# Antibody Fv variants against a YlxR domain-containing protein

Target, a YlxR domain-containing protein from Chloroflexota: MAKNKHIPLRTCVSCGKKTAKRELLRIVATPSVGIVVDSSGRVNGRGAYVCRDGDCGSDGLHRGRVEHVLRVKLEDDNWNELTDSIIQFVETSR

Starting Fv, numbered sequentially along each chain: VH: QVQLQESGPGLVKPSQTLSLTCSFSGFSLSTYGMGVGWIRQPSGKGLEWLAHINWKDHKYYNPSLKSRLTISKDTSKNQVSLKITSVTAADTAVYFCARLGRSKDNSGSWGQGTLVTVSS VL: DIQMTQSTSSLSASVGDRVTITCRASQSFTNGVNWYQQKPGKAVKLLIYWTSKLQSGVPSRFSGSGSGTDYTLTISSLQQEDFATYFCQQTVKPPYTFGQGTKLEIK

Folding the sequences together gives this model.
Amino acid sequence: MAKNKHIPLRTCVSCGKKTAKRELLRIVATPSVGIVVDSSGRVNGRGAYVCRDGDCGSDGLHRGRVEHVLRVKLEDDNWNELTDSIIQFVETSR
Amino acid sequence: QVQLQESGPGLVKPSQTLSLTCSFSGFSLSTYGMGVGWIRQPSGKGLEWLAHINWKDHKYYNPSLKSRLTISKDTSKNQVSLKITSVTAADTAVYFCARLGRSKDNSGSWGQGTLVTVSS
Amino acid sequence: DIQMTQSTSSLSASVGDRVTITCRASQSFTNGVNWYQQKPGKAVKLLIYWTSKLQSGVPSRFSGSGSGTDYTLTISSLQQEDFATYFCQQTVKPPYTFGQGTKLEIK
């Protein structure tokens, strides 16, 4: 169907823009594997959302904000993995 | 035009450090999104991803081997190096370096591989 | 870690056949599977990236598909030069693990 009667909205953790959930990239804190990019929407855990364009997934993404939203503490390696993974998903989707 | 070539010692004795170099051309590790990694294949077995390093000098290691692996790059020489400490016969394999990524421009090229044998 | 399983280790087919090779992930994801071809004495060749995108210079008889945990490589009309071992790889999360390989033999 072309349009839903209810479109779930989410807020980008980087820029604060509120838009349709399906237009954002979801990142998820999982108990078992840590923080991952969730392209399926099926990964269980607390989620944060980031725009697929601009700097929101790169220079505009701040560790403190992500930690706050996901209620986790990130080590440097976890942060590097997450940010590199976001960049790769955005670049591959283009 | 993209080419990668591995060089290594051929034969290494147990307990020594294995040093490998990947020399490449047709791309630069200074390019946004670019990365180079190492994969190995023991005789008659599958492929094992070992490590990779990207344009931001972020380094990733296979957790089962992490304490023994060191990856580094020299962007000006178009080289990536891998060291594996305390080698055993289980480290005998063909070692490949490869350009890593998911985009058309950032993935898919592998070197021919270099055989390393760990033997007394 | 995400494990990738190719349950078929070898498979025989004739020139002209349609061949499908499968790969199952231990965790669900939507995209990020690569497919490679390995021949003795030759460099490993990327065929498919991002699950379904054809690498430059790869014949169009190769295609990839899948989502969730199930991913496939298809060769629509097998050629003599397609005799090789095929590997899947997930590129979602380190370690970027490979399947065990499927050796394609021509009858």

All structures and binding outcomes here were computed, and none was backed by experiment.

## CDR-H3

Trial 1. Predicted binding under VH S103→A was preserved. The serine had only grazed target T92, and the alanine only grazed target E91, so the hydroxyl apparently contributed little. The starting Fv remained the working design.

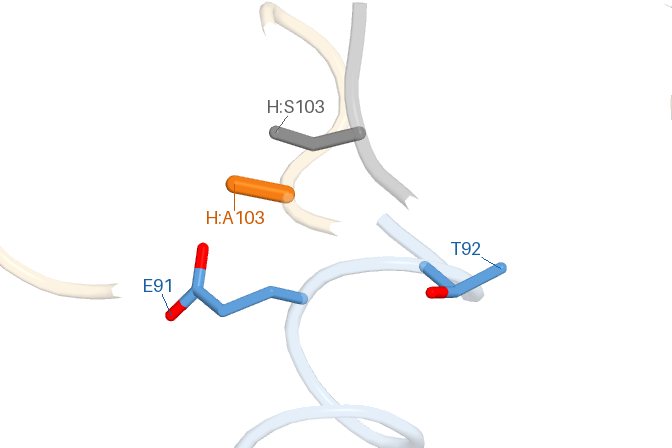
VH S103→A near target E91 and T92, with the old side chain in gray, the new one in orange and target residues in blue. The close-ups each come from a single predicted structure, whose polar contacts are dashed; the text counts only contacts that most of the models share.

Trial 2. The VH R102→N variant, set against the working design, was modelled as an equivalent binder and was not kept. Arginine had lain against target Q88 and hydrogen-bonded to it, whereas asparagine used its backbone to bond to target T92. One interaction may have offset the loss of the other.

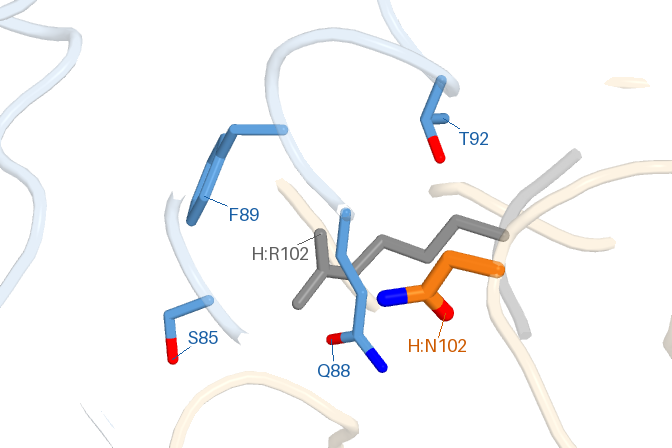
VH R102→N with target S85, Q88, F89 and T92.

## CDR-L3 and CDR-H2

Trial 3. Note on VL K93→Y: it weakened predicted affinity. Lysine had formed a salt bridge with target E81 and a hydrogen bond to the backbone of target V33. The variant could not be placed reliably, but tyrosine has no positive charge to pair with glutamate, a plausible cause.

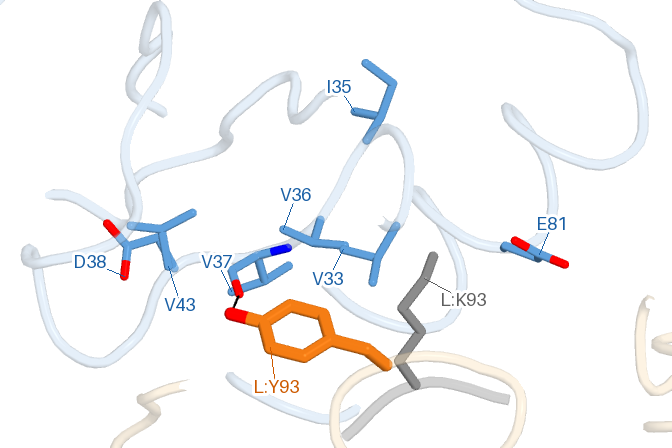
VL K93→Y among target residues including V33, V36 and E81.

Trial 4. VH H58→R was classified by the prediction as affinity-reducing. Histidine had rested against target N80 and D84, hydrogen-bonding to the latter. No dependable structure emerged with arginine. Although its charge could complement aspartate, the fit of the compact ring seemed to matter more.

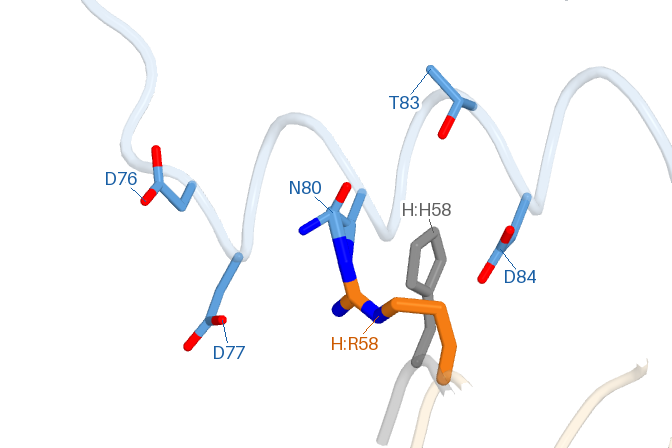
VH H58→R with target D76, D77, N80, T83 and D84.

Trial 5. The read on VH W55→V was probably no real difference in predicted affinity, and tryptophan stayed. Its ring had packed against target I87. Valine is also nonpolar, but its placement was uncertain, so the contacts did not explain why it was tolerated.

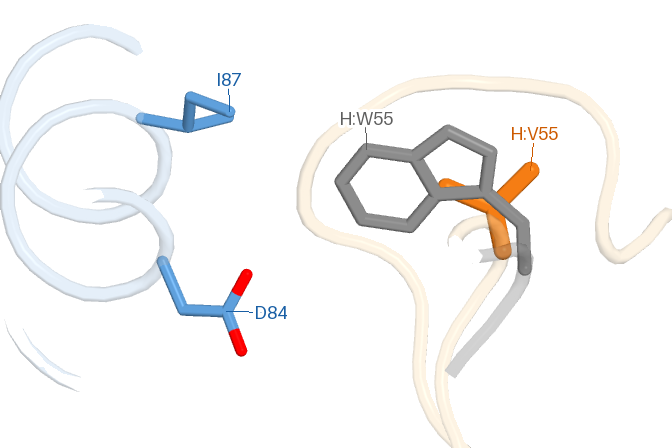
VH W55→V beside target D84 and I87.

## CDR-L2 and CDR-H1

Trial 6. The computed binding outcome for VL W50→H, relative to the working design, was a loss. Tryptophan had covered target F89 and T92, and the variant's binding geometry was unresolved. The smaller, more polar histidine presumably offered too little hydrophobic surface for this patch.

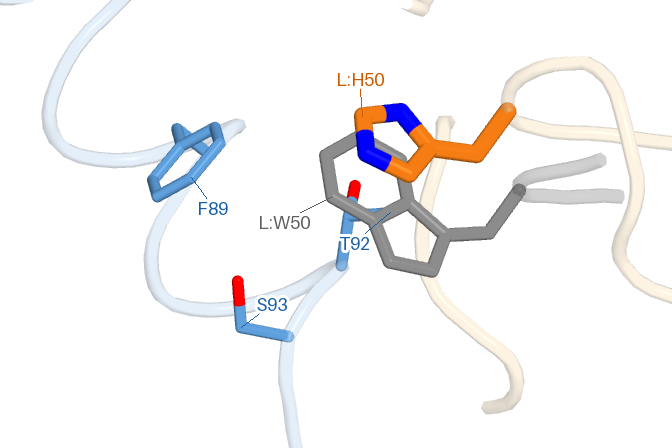
VL W50→H with target F89, T92 and S93.

Trial 7. Predicted binding under VH Y32→F was impaired. Tyrosine had leaned on target I87, while the phenylalanine variant gave no trustworthy arrangement. The change removed only a hydroxyl that had shown no hydrogen bond to the target, so the contacts left this loss unexplained.

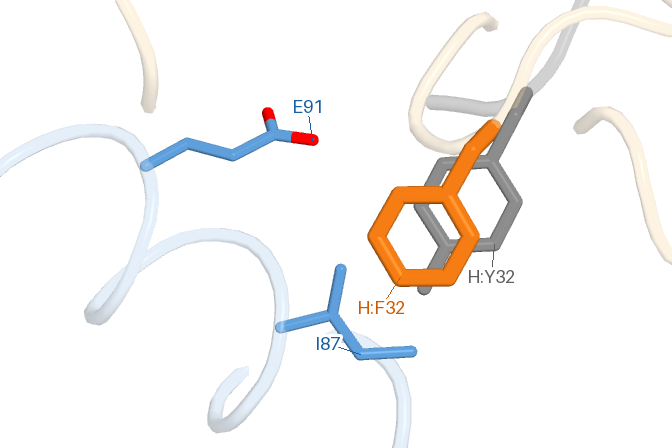
VH Y32→F beside target I87 and E91.

## CDR-H3 and CDR-H2

Trial 8. The VH R102→V variant was modelled as a far stronger binder than the working design, and replaced it. Valine gave up arginine's hydrogen bond to target Q88 but packed against both Q88 and E91. Elsewhere, VH H58 gained a hydrogen bond to target N80, and VL K93 lost its bond to the backbone of target V33.

Since asparagine had made no difference, shortening the side chain or removing its charge was evidently not enough. A compact nonpolar group probably suited the aliphatic portions of the target's glutamine and glutamate.

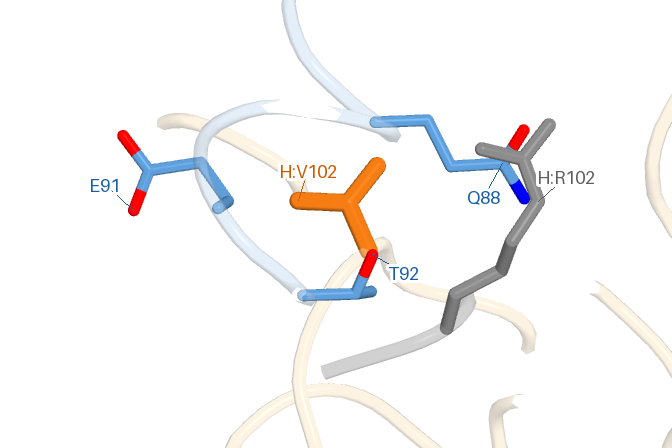
VH R102→V with target Q88, E91 and T92, the old binder superimposed on the new pose.

Trial 9. Note on VH Y60→D: it greatly weakened predicted affinity. Tyrosine had packed against target E81 and hydrogen-bonded to target D84 and the backbone of target N80. The variant had no reliable bound model. Aspartate was likely too short to keep these contacts, and would bring negative charge toward two acidic residues.

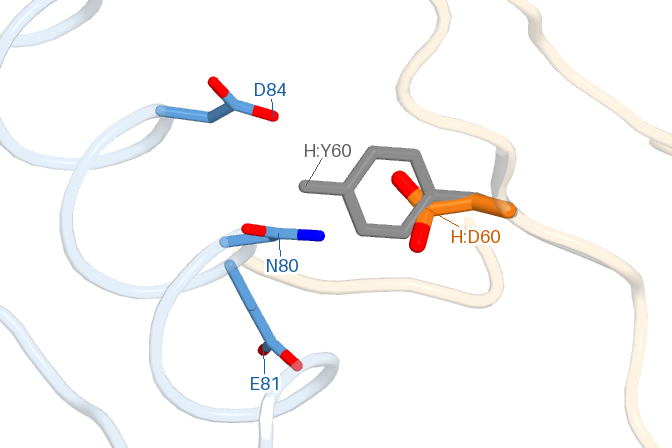
VH Y60→D with target N80, E81 and D84, the variant superimposed on the earlier design's pose.

## Along the target helix from T83 to T92

Trial 10. VL T91→Q was classified as affinity-neutral in the prediction and was not carried forward. Threonine had hydrogen-bonded to target Q88 through both backbone and side chain, while glutamine kept only the backbone bond. VH H58 also lost its bond to target N80. Neither lost bond appeared essential.

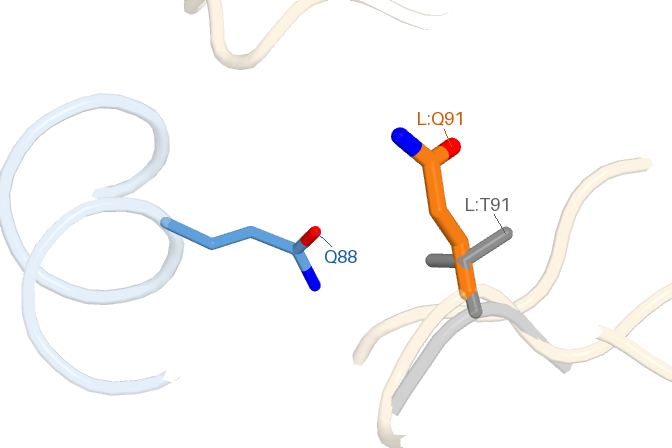
VL T91→Q beside target Q88.

Trial 11. The read on VH K56→H was probably a large loss in predicted affinity. Lysine had only skimmed target T83, D84 and I87, and the histidine variant could not be positioned with confidence. Such light contact did not account for so large a drop, though longer-range attraction between lysine and target D84 may have mattered.

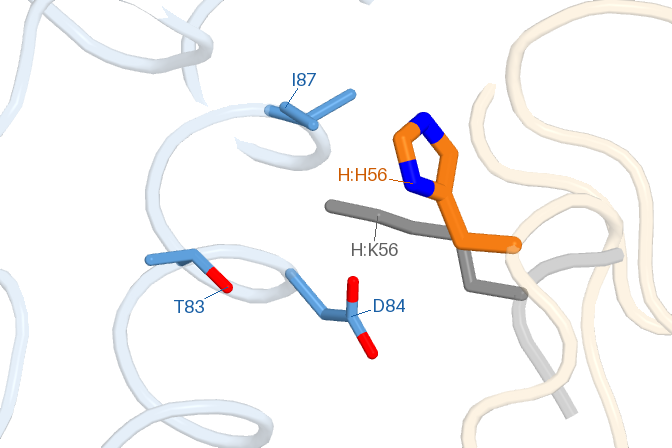
VH K56→H with target T83, D84 and I87.

Trial 12. The computed binding outcome for VH S107→R was a gain over the working design, and the change was kept alongside VH V102. Serine had made no consistent contact, whereas the longer arginine just reached target T92. That faint touch was too little to explain the gain.

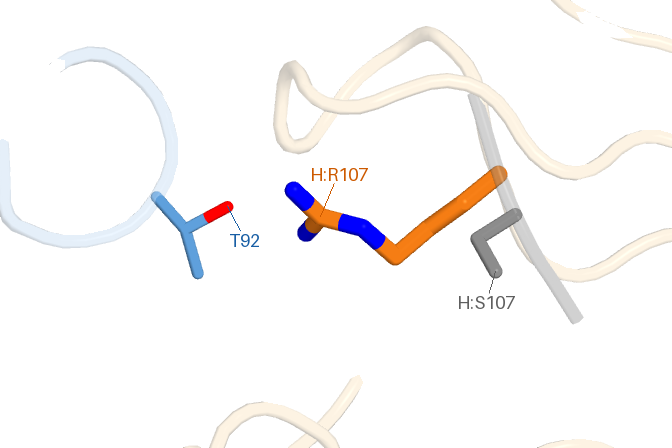
VH S107→R near target T92.

## CDR-L3 and CDR-L1

Trial 13. Predicted binding under VL V92→F was improved, and phenylalanine entered the working design. Valine had not steadily engaged the target, but the ring packed against target V36, on a strand, and target F89, on the helix. Covering this hydrophobic pair probably outweighed the loss of a hydrogen bond from VL K53 to the backbone of target R94.

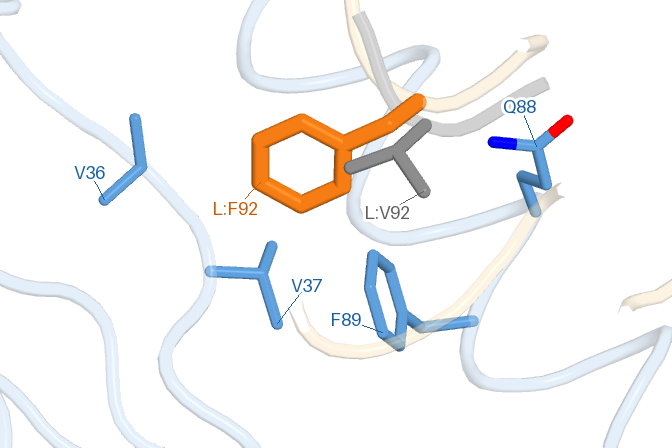
VL V92→F with target V36, V37, Q88 and F89.

Trial 14. The VL P94→M variant, set against the working design, was modelled as a weaker binder. Proline had sat against target E81, which methionine merely brushed. VH K56 gained a salt bridge with target D84, and VL Y96 a hydrogen bond to target Q88. However, VL T30 lost its hydrogen bond to target S39, and VL W50 its packing against target Q88. These scattered shifts suggested that the rigid proline, which was retained, helped set how the Fv sat on the target.

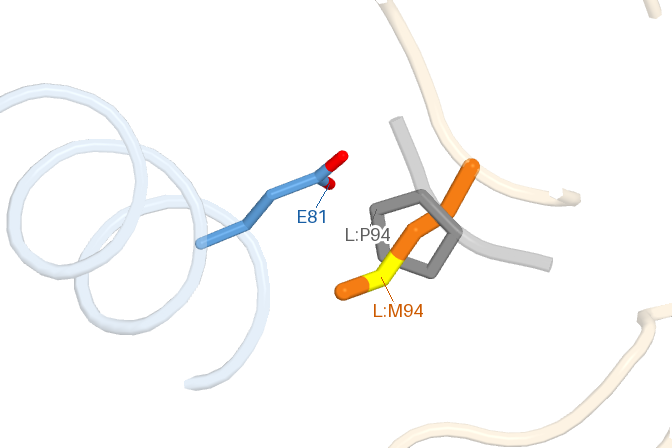
VL P94→M beside target E81.

Trial 15. Note on VL G32→P: it improved predicted affinity and was adopted. Glycine had lacked any stable contact, while proline packed against target F89. In addition, VH V102 gained a backbone-to-backbone hydrogen bond with target T92, VL W50 packed against target S93, and VL K53 bonded to that serine's backbone. Proline may have helped both by adding nonpolar surface and by stiffening the loop.

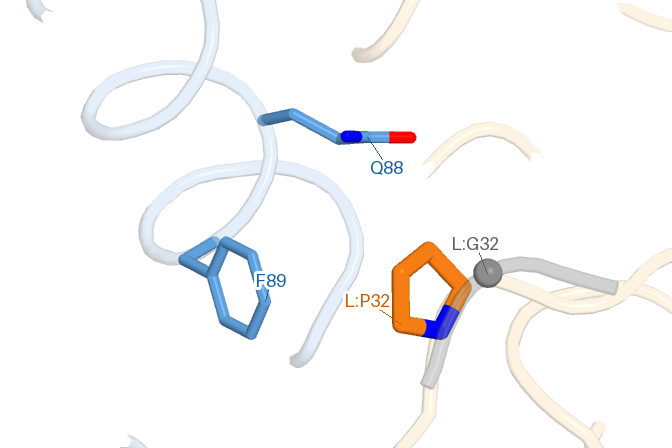
VL G32→P with target Q88 and F89.

## The whole interface

The best design overall carried VH R102→V + VH S107→R + VL V92→F + VL G32→P. It was predicted to bind far better than the starting Fv, with a confidently modelled interface.

Its sequence: VH: QVQLQESGPGLVKPSQTLSLTCSFSGFSLSTYGMGVGWIRQPSGKGLEWLAHINWKDHKYYNPSLKSRLTISKDTSKNQVSLKITSVTAADTAVYFCARLGVSKDNRGSWGQGTLVTVSS VL: DIQMTQSTSSLSASVGDRVTITCRASQSFTNPVNWYQQKPGKAVKLLIYWTSKLQSGVPSRFSGSGSGTDYTLTISSLQQEDFATYFCQQTFKPPYTFGQGTKLEIK

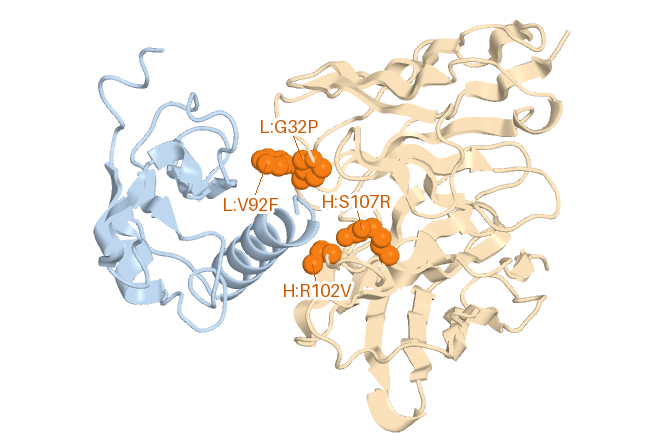
The whole final complex, with the target in pale blue, the binder in pale orange and side chains that differ from the start as orange spheres.

The predictions favored nonpolar packing around target Q88 to T92. At VH 102, a compact valine against target Q88 and E91 did much better than arginine or asparagine. Target F89 was best served by rings: VL W50, VL P32 and VL F92, the last also reaching target V36. At the edge, arginine was preferred to serine at VH 107, for unclear reasons.

Around the acidic target E81 and D84, the predictions favored hydrogen-bonding rings at VH H58 and VH Y60, lysines at VL 93 and VH 56, and proline at VL 94. VH N54 also bonded to target D84 but was never varied. Beside target I87, VH 32 did better as tyrosine than as phenylalanine. VH 55, VH 103 and VL 91 each tolerated the one substitute tried.

The changes most strongly disfavored were aspartate at VH 60, facing the acidic patch, and histidine at VH 56. The predictions also argued against arginine at VH 58 despite its complementary charge, a smaller polar ring at VL 50, an uncharged tyrosine at VL 93 and a flexible methionine at VL 94.